Designing a small protein binder against ApaG

The target is ApaG, a protein from Pseudomonas paraeruginosa.

Target sequence: MSDTQHQVNVRVDTRYLPEQSAPEQNRFAFAYTVTIENRGEVSAQLLSRHWIITDGDGRTQEVRGAGVVGEQPLIAPGAQHTYTSGTVLATRVGSMRGSYQMLGSDGVAFDAAIPVFRLAVPGALH

The starting design is a 79-residue minibinder: PEEREDEIFDRFLRAAQEVVRDYLRRNPDRRDAEVIWEIDPGKPRARLMIYDPSGDDRTAAELFRARMRIEDNRVVVYR

Here is the predicted structure of the unmutated complex.
């Protein structure tokens, strides 16, 4: 069930970056803009990120790191944090999912889920 | 007068891609490396990371890192 004190919603918008891609070398670049909204009752600090990246051939990579864009933002109840990141896939389509490791101002650690989203070169999905 | 954030984003992105191209030229056996960049044009600040792909539960090993800032109206890249 939900924990009303620790609710963080994650939204992701994606786009293909044709000028940063090299399709002849199987390199397809994508940007994803992440909006992290604290819907809970305590401030929540983003400590780290965990990404699970799956390409169109089913190959999966996991990436972990402290913070986002060199910071660990403290997100107050009702506030949000937005940043843009990106990656290069070896296939025209793929997906990403993951979580942020959060620490509430009440000392409670919890994960904020990043729901799965697609990365696709335009026209690659039906 | 301040540059628009979408223009700053594009400048960081182009710089990151140039760094990636240079890295792969010097490290041709790493064409399968995972490339992650992060850009906050409002700071402005950006980072580029390149990881060894692992394909399992373990965290991919970091092969390369660079940070980027705007200094004197230019993108400056730091290791």
């Amino acid at each position: 069930m939900s924990d009303t004190q620790h609710q963080v919603n994650v939204r992701v918008d994606t786009r293909y970056l044709p000028e940063q891609s090299a399709p002849e070398q199987n390199r397809f670049a994508f940007a994803y803009t992440v909006t992290i909204e604290n819907r809970g009752e305590v401030s929540a600090q983003l400590l780290s990120r965990h990404w699970i990246i799956t390409d169109g051939d089913g190959r999966t990579q996991e990436v972990r790191g402290a913070g986002v864009v060199g910071e660990q933002p403290l997100i107050a109840p009702g506030a949000q944090h937005t940043y843009t990141s990106g990656t290069v896939l070896a296939t025209r389509v793929g997906s990403m999912r993951g979580s942020y490791q959060m620490l509430g101002s009440d000392g409670v650690a919890f994960d904020a889920a990043i729901p799965v989203f697609r990365l696709a070169v335009p026209g690659a999905l039906h | 007068p301040e540059e628009r954030e979408d223009e700053i984003f594009d400048r960081f992105l182009r710089a990151a891609q140039e760094v990636v191209r240079d890295y792969l030229r010097r490290n041709p056996d790493r064409r399968d490396a995972e490339v992650i960049w992060e850009i906050d044009p409002g700071k402005p600040r950006a980072r580029l990371m390149i990881y060894d792909p692992s394909g399992d539960d373990r965290t991919a090993a970091e092969l390369f890192r660079a940070r980027m800032r705007i200094e004197d109206n230019r993108v400056v890249v730091y290791r």

The site consists mostly of target strands, including the stretch from Thr84 to Val88 and another from Gln61 to Arg64, together with a loop carrying Val69 and Glu71. The binder meets it with a helix, two strands and nearby loops. Structures and effects on binding all come from computation, and none has been measured. Each variant carries substitutions in the binder and is compared with the template, the best design up to that point.

1. What happens when valine 35 is changed to threonine? Result: predicted binding is reduced. In the template, this first-strand residue hydrogen bonds through its backbone to target Thr87, while the variant has no reliable placement. Threonine has the same backbone and a similar shape, so its added polarity may be unsettling the strand.

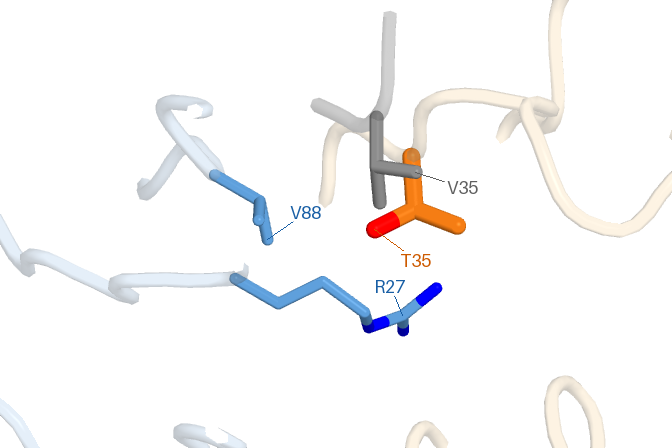
Valine 35 to threonine near target Arg27 and Val88, with the old side chain gray, the new one orange and target residues blue. Dashes in these pictures mark polar contacts in a single prediction; the text goes by what most predictions agree on, which may be fewer bonds.

2. What about arginine 45 to tyrosine with arginine 47 to isoleucine, both on the second strand? Result: predicted binding is essentially unchanged, and the template stays. Both positions still rest against target Val69. Position 45 loses its hydrogen bond to the backbone of target Gly70, but position 47 no longer holds a positive charge near target Arg49, which gains a hydrogen bond from binder Tyr51. The gains and losses may cancel.

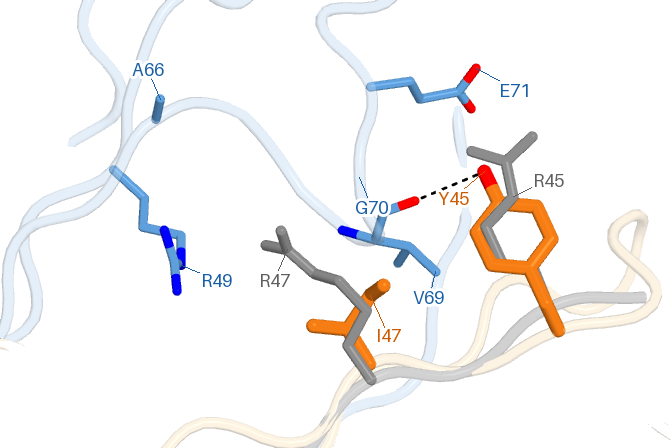
Arginine 45 to tyrosine and arginine 47 to isoleucine, with target Arg49, Val69, Gly70 and Glu71.

3. How does the design respond to leucine 24 to phenylalanine, arginine 31 to asparagine, aspartate 40 to proline and tyrosine 51 to arginine? Result: it is predicted to bind more weakly, and its position becomes uncertain. Binder Leu24 and Arg31 only graze target Arg27, whereas Asp40 lies against target Val69 and Tyr51 against target Val63. Proline could distort the first strand and arginine could repel target Arg49, but neither is tested alone.

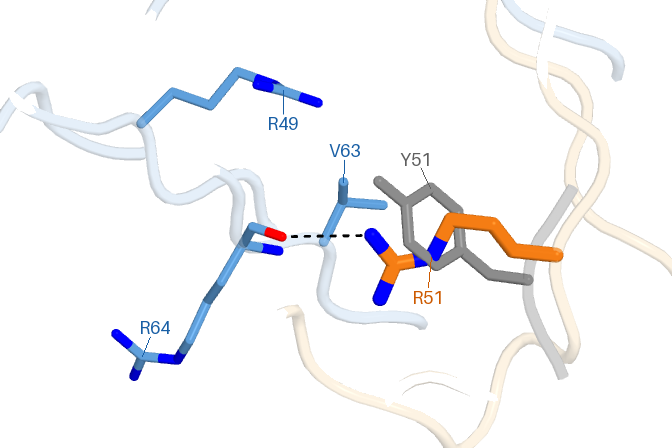
Tyrosine 51 to arginine, with target Arg49, Val63 and Arg64.

4. What does valine 35 to alanine do? Result: the modelled interface deteriorates. No dependable structure shows whether the backbone bond to target Thr87 survives. Taken with threonine, this suggests that the strand needs valine's combination of bulk and hydrophobicity here.

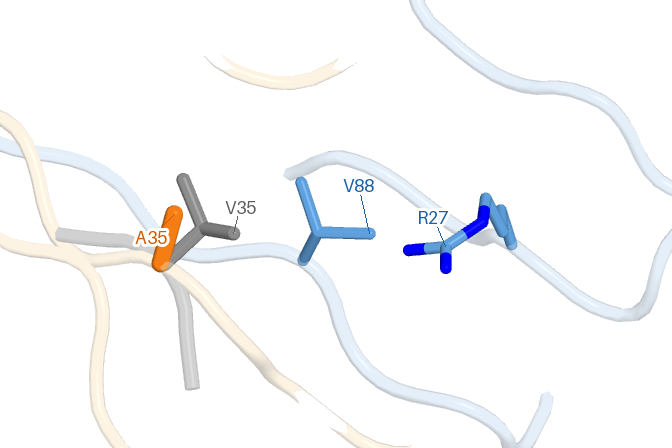
Valine 35 to alanine, with target Arg27 and Val88.

5. What follows from leucine 13 to lysine, glutamate 34 to asparagine, proline 53 to tyrosine and aspartate 57 to asparagine? Result: the variant scores below the template, with no clear docking position. Binder Leu13, on the helix, packs against target Leu17 and Gln20, and Glu34 touches target Ile53 and hydrogen bonds to Thr87. The two loop residues make little contact. A charge at 13 or a shorter reach at 34 could be responsible.

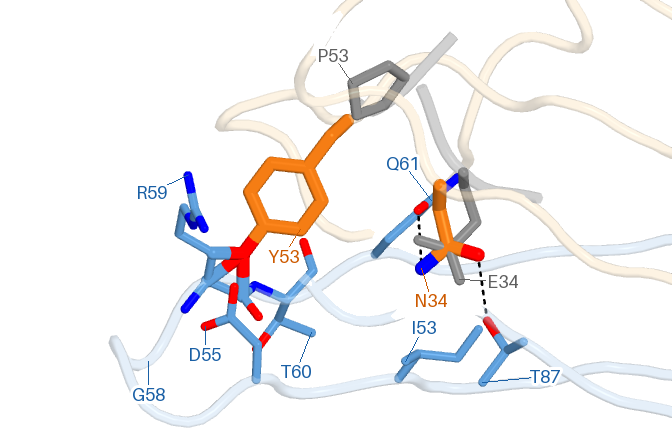
Glutamate 34 to asparagine and proline 53 to tyrosine, with target Ile53, Gln61 and Thr87.

6. How does leucine 24 to valine fare? Result: the variant is less likely to bind, by the model, which cannot place it securely. Binder Leu24 only brushes target Arg27, so the contacts do not explain this. Valine suits helices less well than leucine and may disturb the binder's own fold.

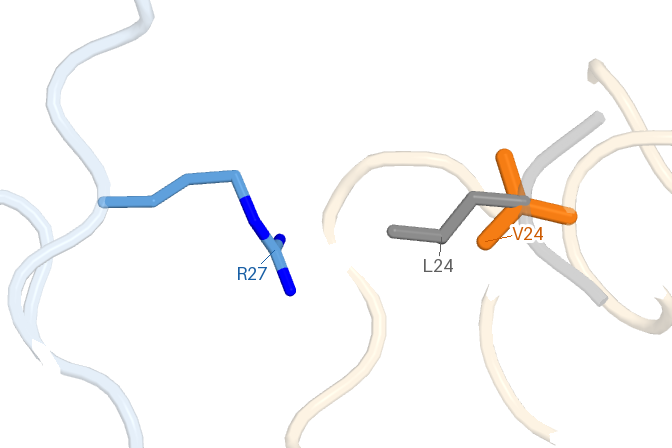
Leucine 24 to valine, with target Arg27.

7. What comes of leucine 13 to asparagine with isoleucine 39 to leucine? Result: predicted binding is reduced, and the arrangement of the complex is left in doubt. Position 13 gives up a hydrophobic side chain that meets target Leu17 and Gln20. Binder Ile39 pairs backbone to backbone with target Thr84, and leucine generally favors strands less. Either substitution could matter.

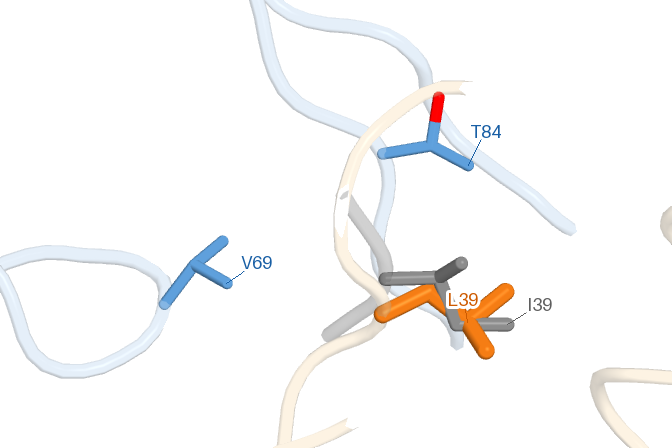
Isoleucine 39 to leucine, with target Val69 and Thr84.

8. What is the effect of isoleucine 36 to methionine, on the first strand? Result: the modelled interface improves, and this variant becomes the template. Isoleucine only skims target Tyr32, Ile53 and the Ser85 to Thr87 stretch, whereas methionine packs against target Trp51 and Val63. Its longer, flexible side chain appears to reach a hydrophobic patch that isoleucine misses, outweighing the loss of binder Glu34's hydrogen bond to target Thr87.

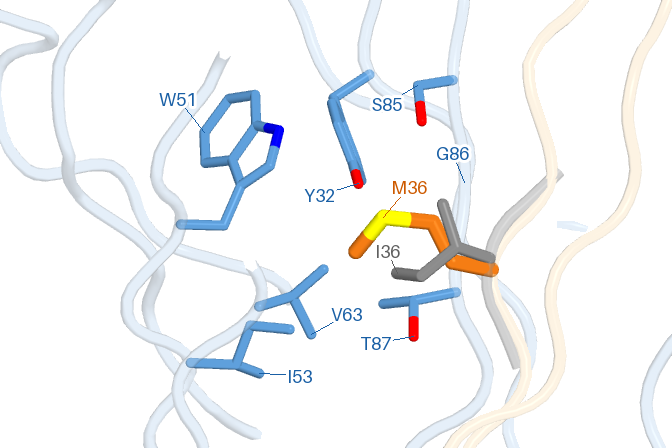
Isoleucine 36 to methionine, with target Trp51, Ile53, Val63 and Thr87.

9. What happens with phenylalanine 9 to asparagine, glutamine 17 to serine, valine 35 to alanine and glutamate 38 to leucine? Result: the variant scores far below the template and has no trustworthy fit. In the template, binder Phe9 packs against target Arg15 and Thr84, Gln17 hydrogen bonds to the backbone of target Gln20, and Glu38 forms a salt bridge with target Arg49. Leucine cannot make that bridge, but alanine 35 was already unfavorable alone, so blame cannot be apportioned.

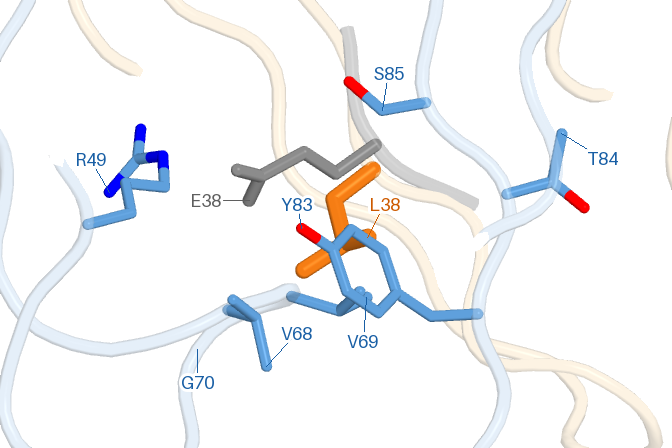
Glutamate 38 to leucine, laid onto the template's pose, with target Arg49, Val69 and Tyr83.

10. What about tryptophan 37 to tyrosine with proline 53 to glycine? Result: it is predicted to bind far more weakly, with no settled placement. Binder Trp37 lies across target Leu17, Ala31, Ser85 and Gly86, and its backbone hydrogen bonds to the last two. Tyrosine's smaller ring probably covers less of this surface, though glycine may also loosen the binder loop near target Gln61.

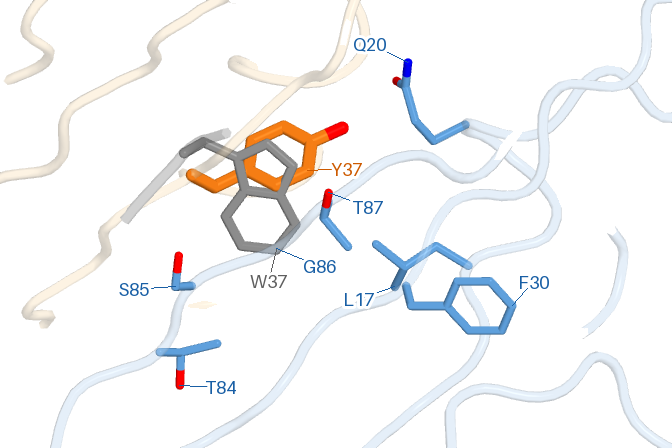
Tryptophan 37 to tyrosine, with target Leu17, Ser85 and Gly86.

11. And tryptophan 37 to glutamine, by itself? Result: predicted binding is sharply reduced, and the model finds no convincing complex. This isolates the position. Glutamine could offer the same backbone bonds, so the likely loss is the broad ring packed against target Leu17, Ala31 and Gly86. Having no side chain, that glycine presumably leaves room for a flat partner.

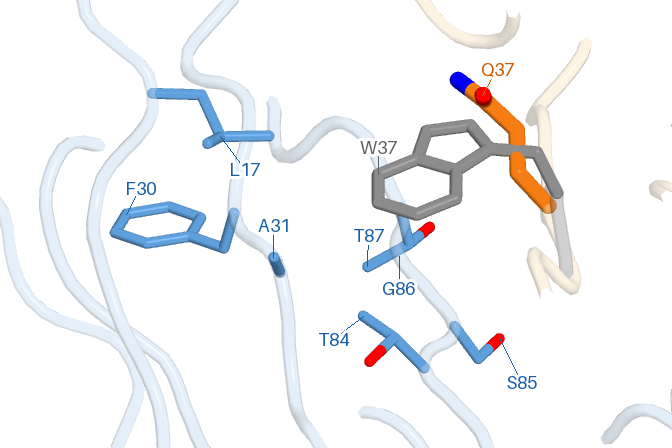
Tryptophan 37 to glutamine, laid onto the template's pose, with target Leu17, Ala31 and Gly86.

12. How do phenylalanine 9 to tyrosine, glutamate 38 to asparagine, lysine 43 to glutamate and proline 53 to valine act together? Result: the modelled interface deteriorates, and the new contacts cannot be read reliably. The substitutions remove the charges behind binder Glu38's salt bridge to target Arg49 and binder Lys43's to target Glu71. Glutamate at 43 might even repel Glu71, although the changes at 9 and 53 may contribute too.

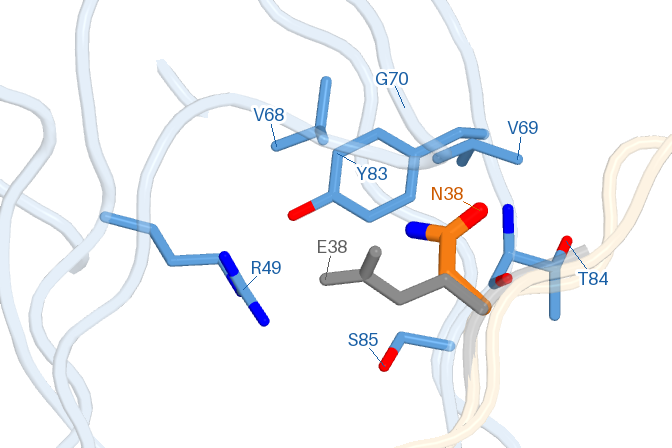
Glutamate 38 to asparagine, laid onto the template's pose, with target Arg49, Val69 and Tyr83.

13. What do glutamate 34 to glutamine and alanine 60 to leucine bring? Result: the variant is predicted to bind much more tightly and becomes the template. Binder Glu34 merely rests against target Gln61, while glutamine, whose amide can both donate and accept, hydrogen bonds to target Gln61 and Thr87. Leucine keeps the loop's backbone pairing with target Glu62 and adds packing on Gln61. Binder Arg47 and Tyr51 also gain hydrogen bonds, to target Ala66's backbone and Arg49 respectively. The credit belongs to the pair.

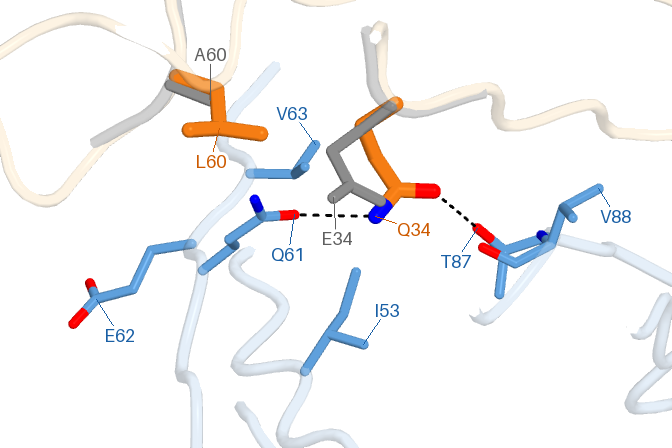
Glutamate 34 to glutamine and alanine 60 to leucine, with target Gln61, Glu62 and Thr87.

14. What happens with phenylalanine 9 to tyrosine and leucine 60 to phenylalanine? Result: the variant is much less likely to bind, by the model. Binder Tyr9 keeps target Thr84 but loses Arg15. Binder Phe60 touches target Gln61 and Val63 but gives up the backbone pairing with Glu62. The hydrogen bonds just gained by binder Arg47 and Tyr51 also vanish, suggesting a wider shift that cannot be pinned on either substitution.

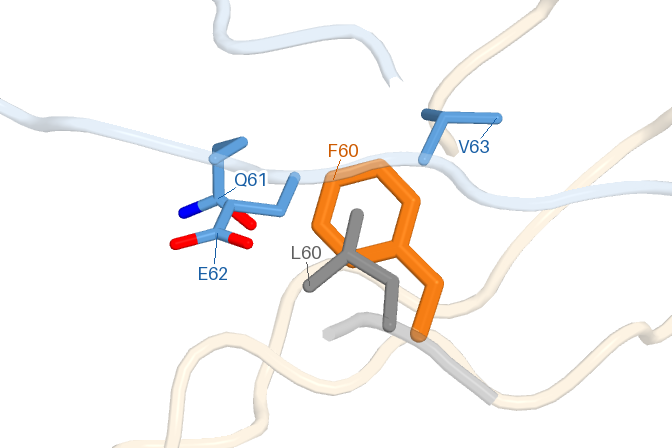
Leucine 60 to phenylalanine, with target Gln61, Glu62 and Val63.

15. What of phenylalanine 9 to methionine, arginine 31 to valine, arginine 47 to glutamine and leucine 60 to phenylalanine? Result: predicted binding is about the same, so the template stays. Binder Met9 loses target Arg15, Val31 makes no steady contact, and Phe60 trades target Gln61 and Glu62 for Arg64. Binder Gln47 keeps target Val69 and sheds both the hydrogen bonds to the target backbone and the charge near Arg49. That relief may offset the losses. Phenylalanine at 60 is evidently tolerable in some combinations.

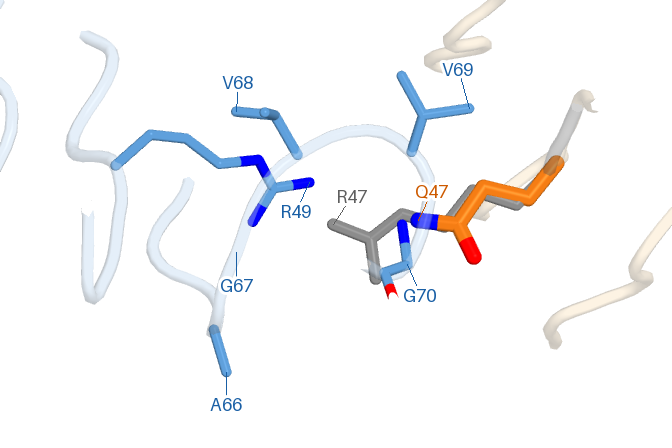
Arginine 47 to glutamine, with target Arg49, Ala66, Gly67 and Val69.

16. How does tryptophan 37 to phenylalanine with threonine 59 to isoleucine fare? Result: it scores far below the template, and its placement is unresolved. Binder Trp37 covers target Leu17, Ser85 and Gly86, while Thr59 leans on target Arg64. Alongside tyrosine and glutamine, this suggests that a single ring cannot replace tryptophan, although isoleucine 59 may share the blame.

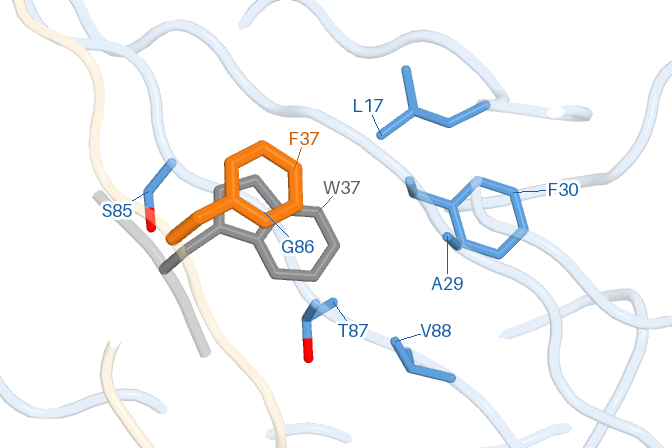
Tryptophan 37 to phenylalanine, with target Leu17, Ser85 and Gly86.

17. What follows from aspartate 10 to glutamine, arginine 31 to alanine, arginine 47 to valine and aspartate 56 to serine? Result: predicted binding is improved, and this becomes the template. Positions 10 and 56 make no steady contact before or after, and 31 still only grazes target Arg27. Binder Val47 gives up arginine's hydrogen bonds but keeps target Val69 and removes the charge near Arg49, while binder Glu38 gains packing on target Tyr83. Less repulsion may help, but isoleucine and glutamine at 47 came in neutral variants, so valine cannot be credited alone.

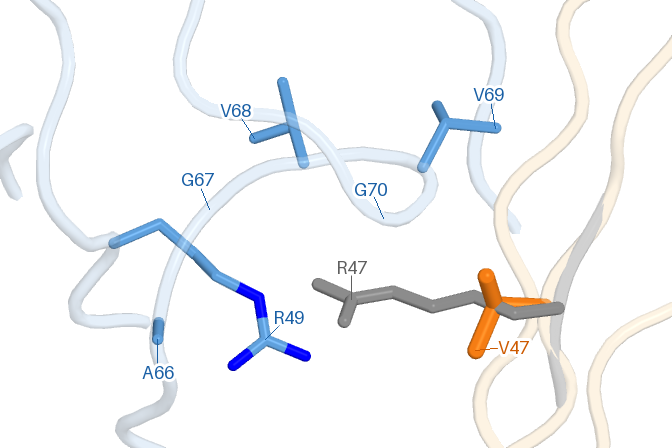
Arginine 47 to valine, with target Arg49, Ala66, Gly67 and Val69.

18. What is the effect of leucine 13 to serine with tyrosine 51 to phenylalanine? Result: the modelled interface deteriorates greatly. Binder Ser13 still touches target Gln20 and Phe51 still touches target Val63, but without a hydroxyl, position 51 loses its hydrogen bond to target Arg49. Binder Trp37 loses target Ala31 and Thr84, and Gln34 loses its bond to the backbone of target Val88. New contacts from binder Asp6 to target Arg15, and Phe9 to target Leu17 and Ala31, apparently do not compensate. Either substitution could drive this shift.

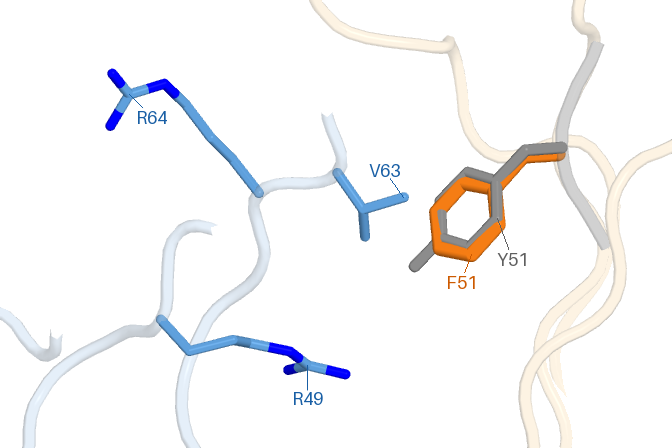
Tyrosine 51 to phenylalanine, with target Arg49, Val63 and Arg64.

The best design is variant 17, which also carries the substitutions of variants 8 and 13. It is predicted to bind much more tightly than the starting design, and its interface is modelled with confidence.

Final sequence: PEEREDEIFQRFLRAAQEVVRDYLRRNPDRADAQVMWEIDPGKPRAVLMIYDPSGSDRTLAELFRARMRIEDNRVVVYR

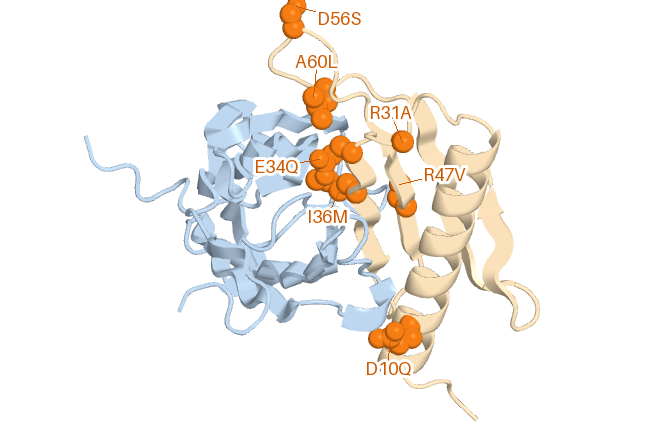
The final complex, with the target pale blue, the binder pale orange and side chains that differ from the start as orange spheres.

What does this target want from a binder? The predictions favor a strand whose backbone bonds along target Thr84 to Thr87, with valine at 35, a broad tryptophan at 37, and methionine at 36 reaching target Trp51 and Val63. These positions have the support of single substitutions, as does leucine at 24, away from the main contacts.

Combined substitutions give less certain guidance. They favor glutamine at 34 for hydrogen bonding, together with leucine at 60 against target Gln61. Around target Arg49, they favor an acidic side chain at 38, a tyrosine hydroxyl at 51 and, tentatively, a small uncharged residue at 47. The best model also keeps Lys43 opposite target Glu71, and hydrophobic Phe9 and Leu13 on the helix. The predictions argue against shrinking position 37, putting threonine or alanine at 35, making position 13 polar, or removing the salt bridges.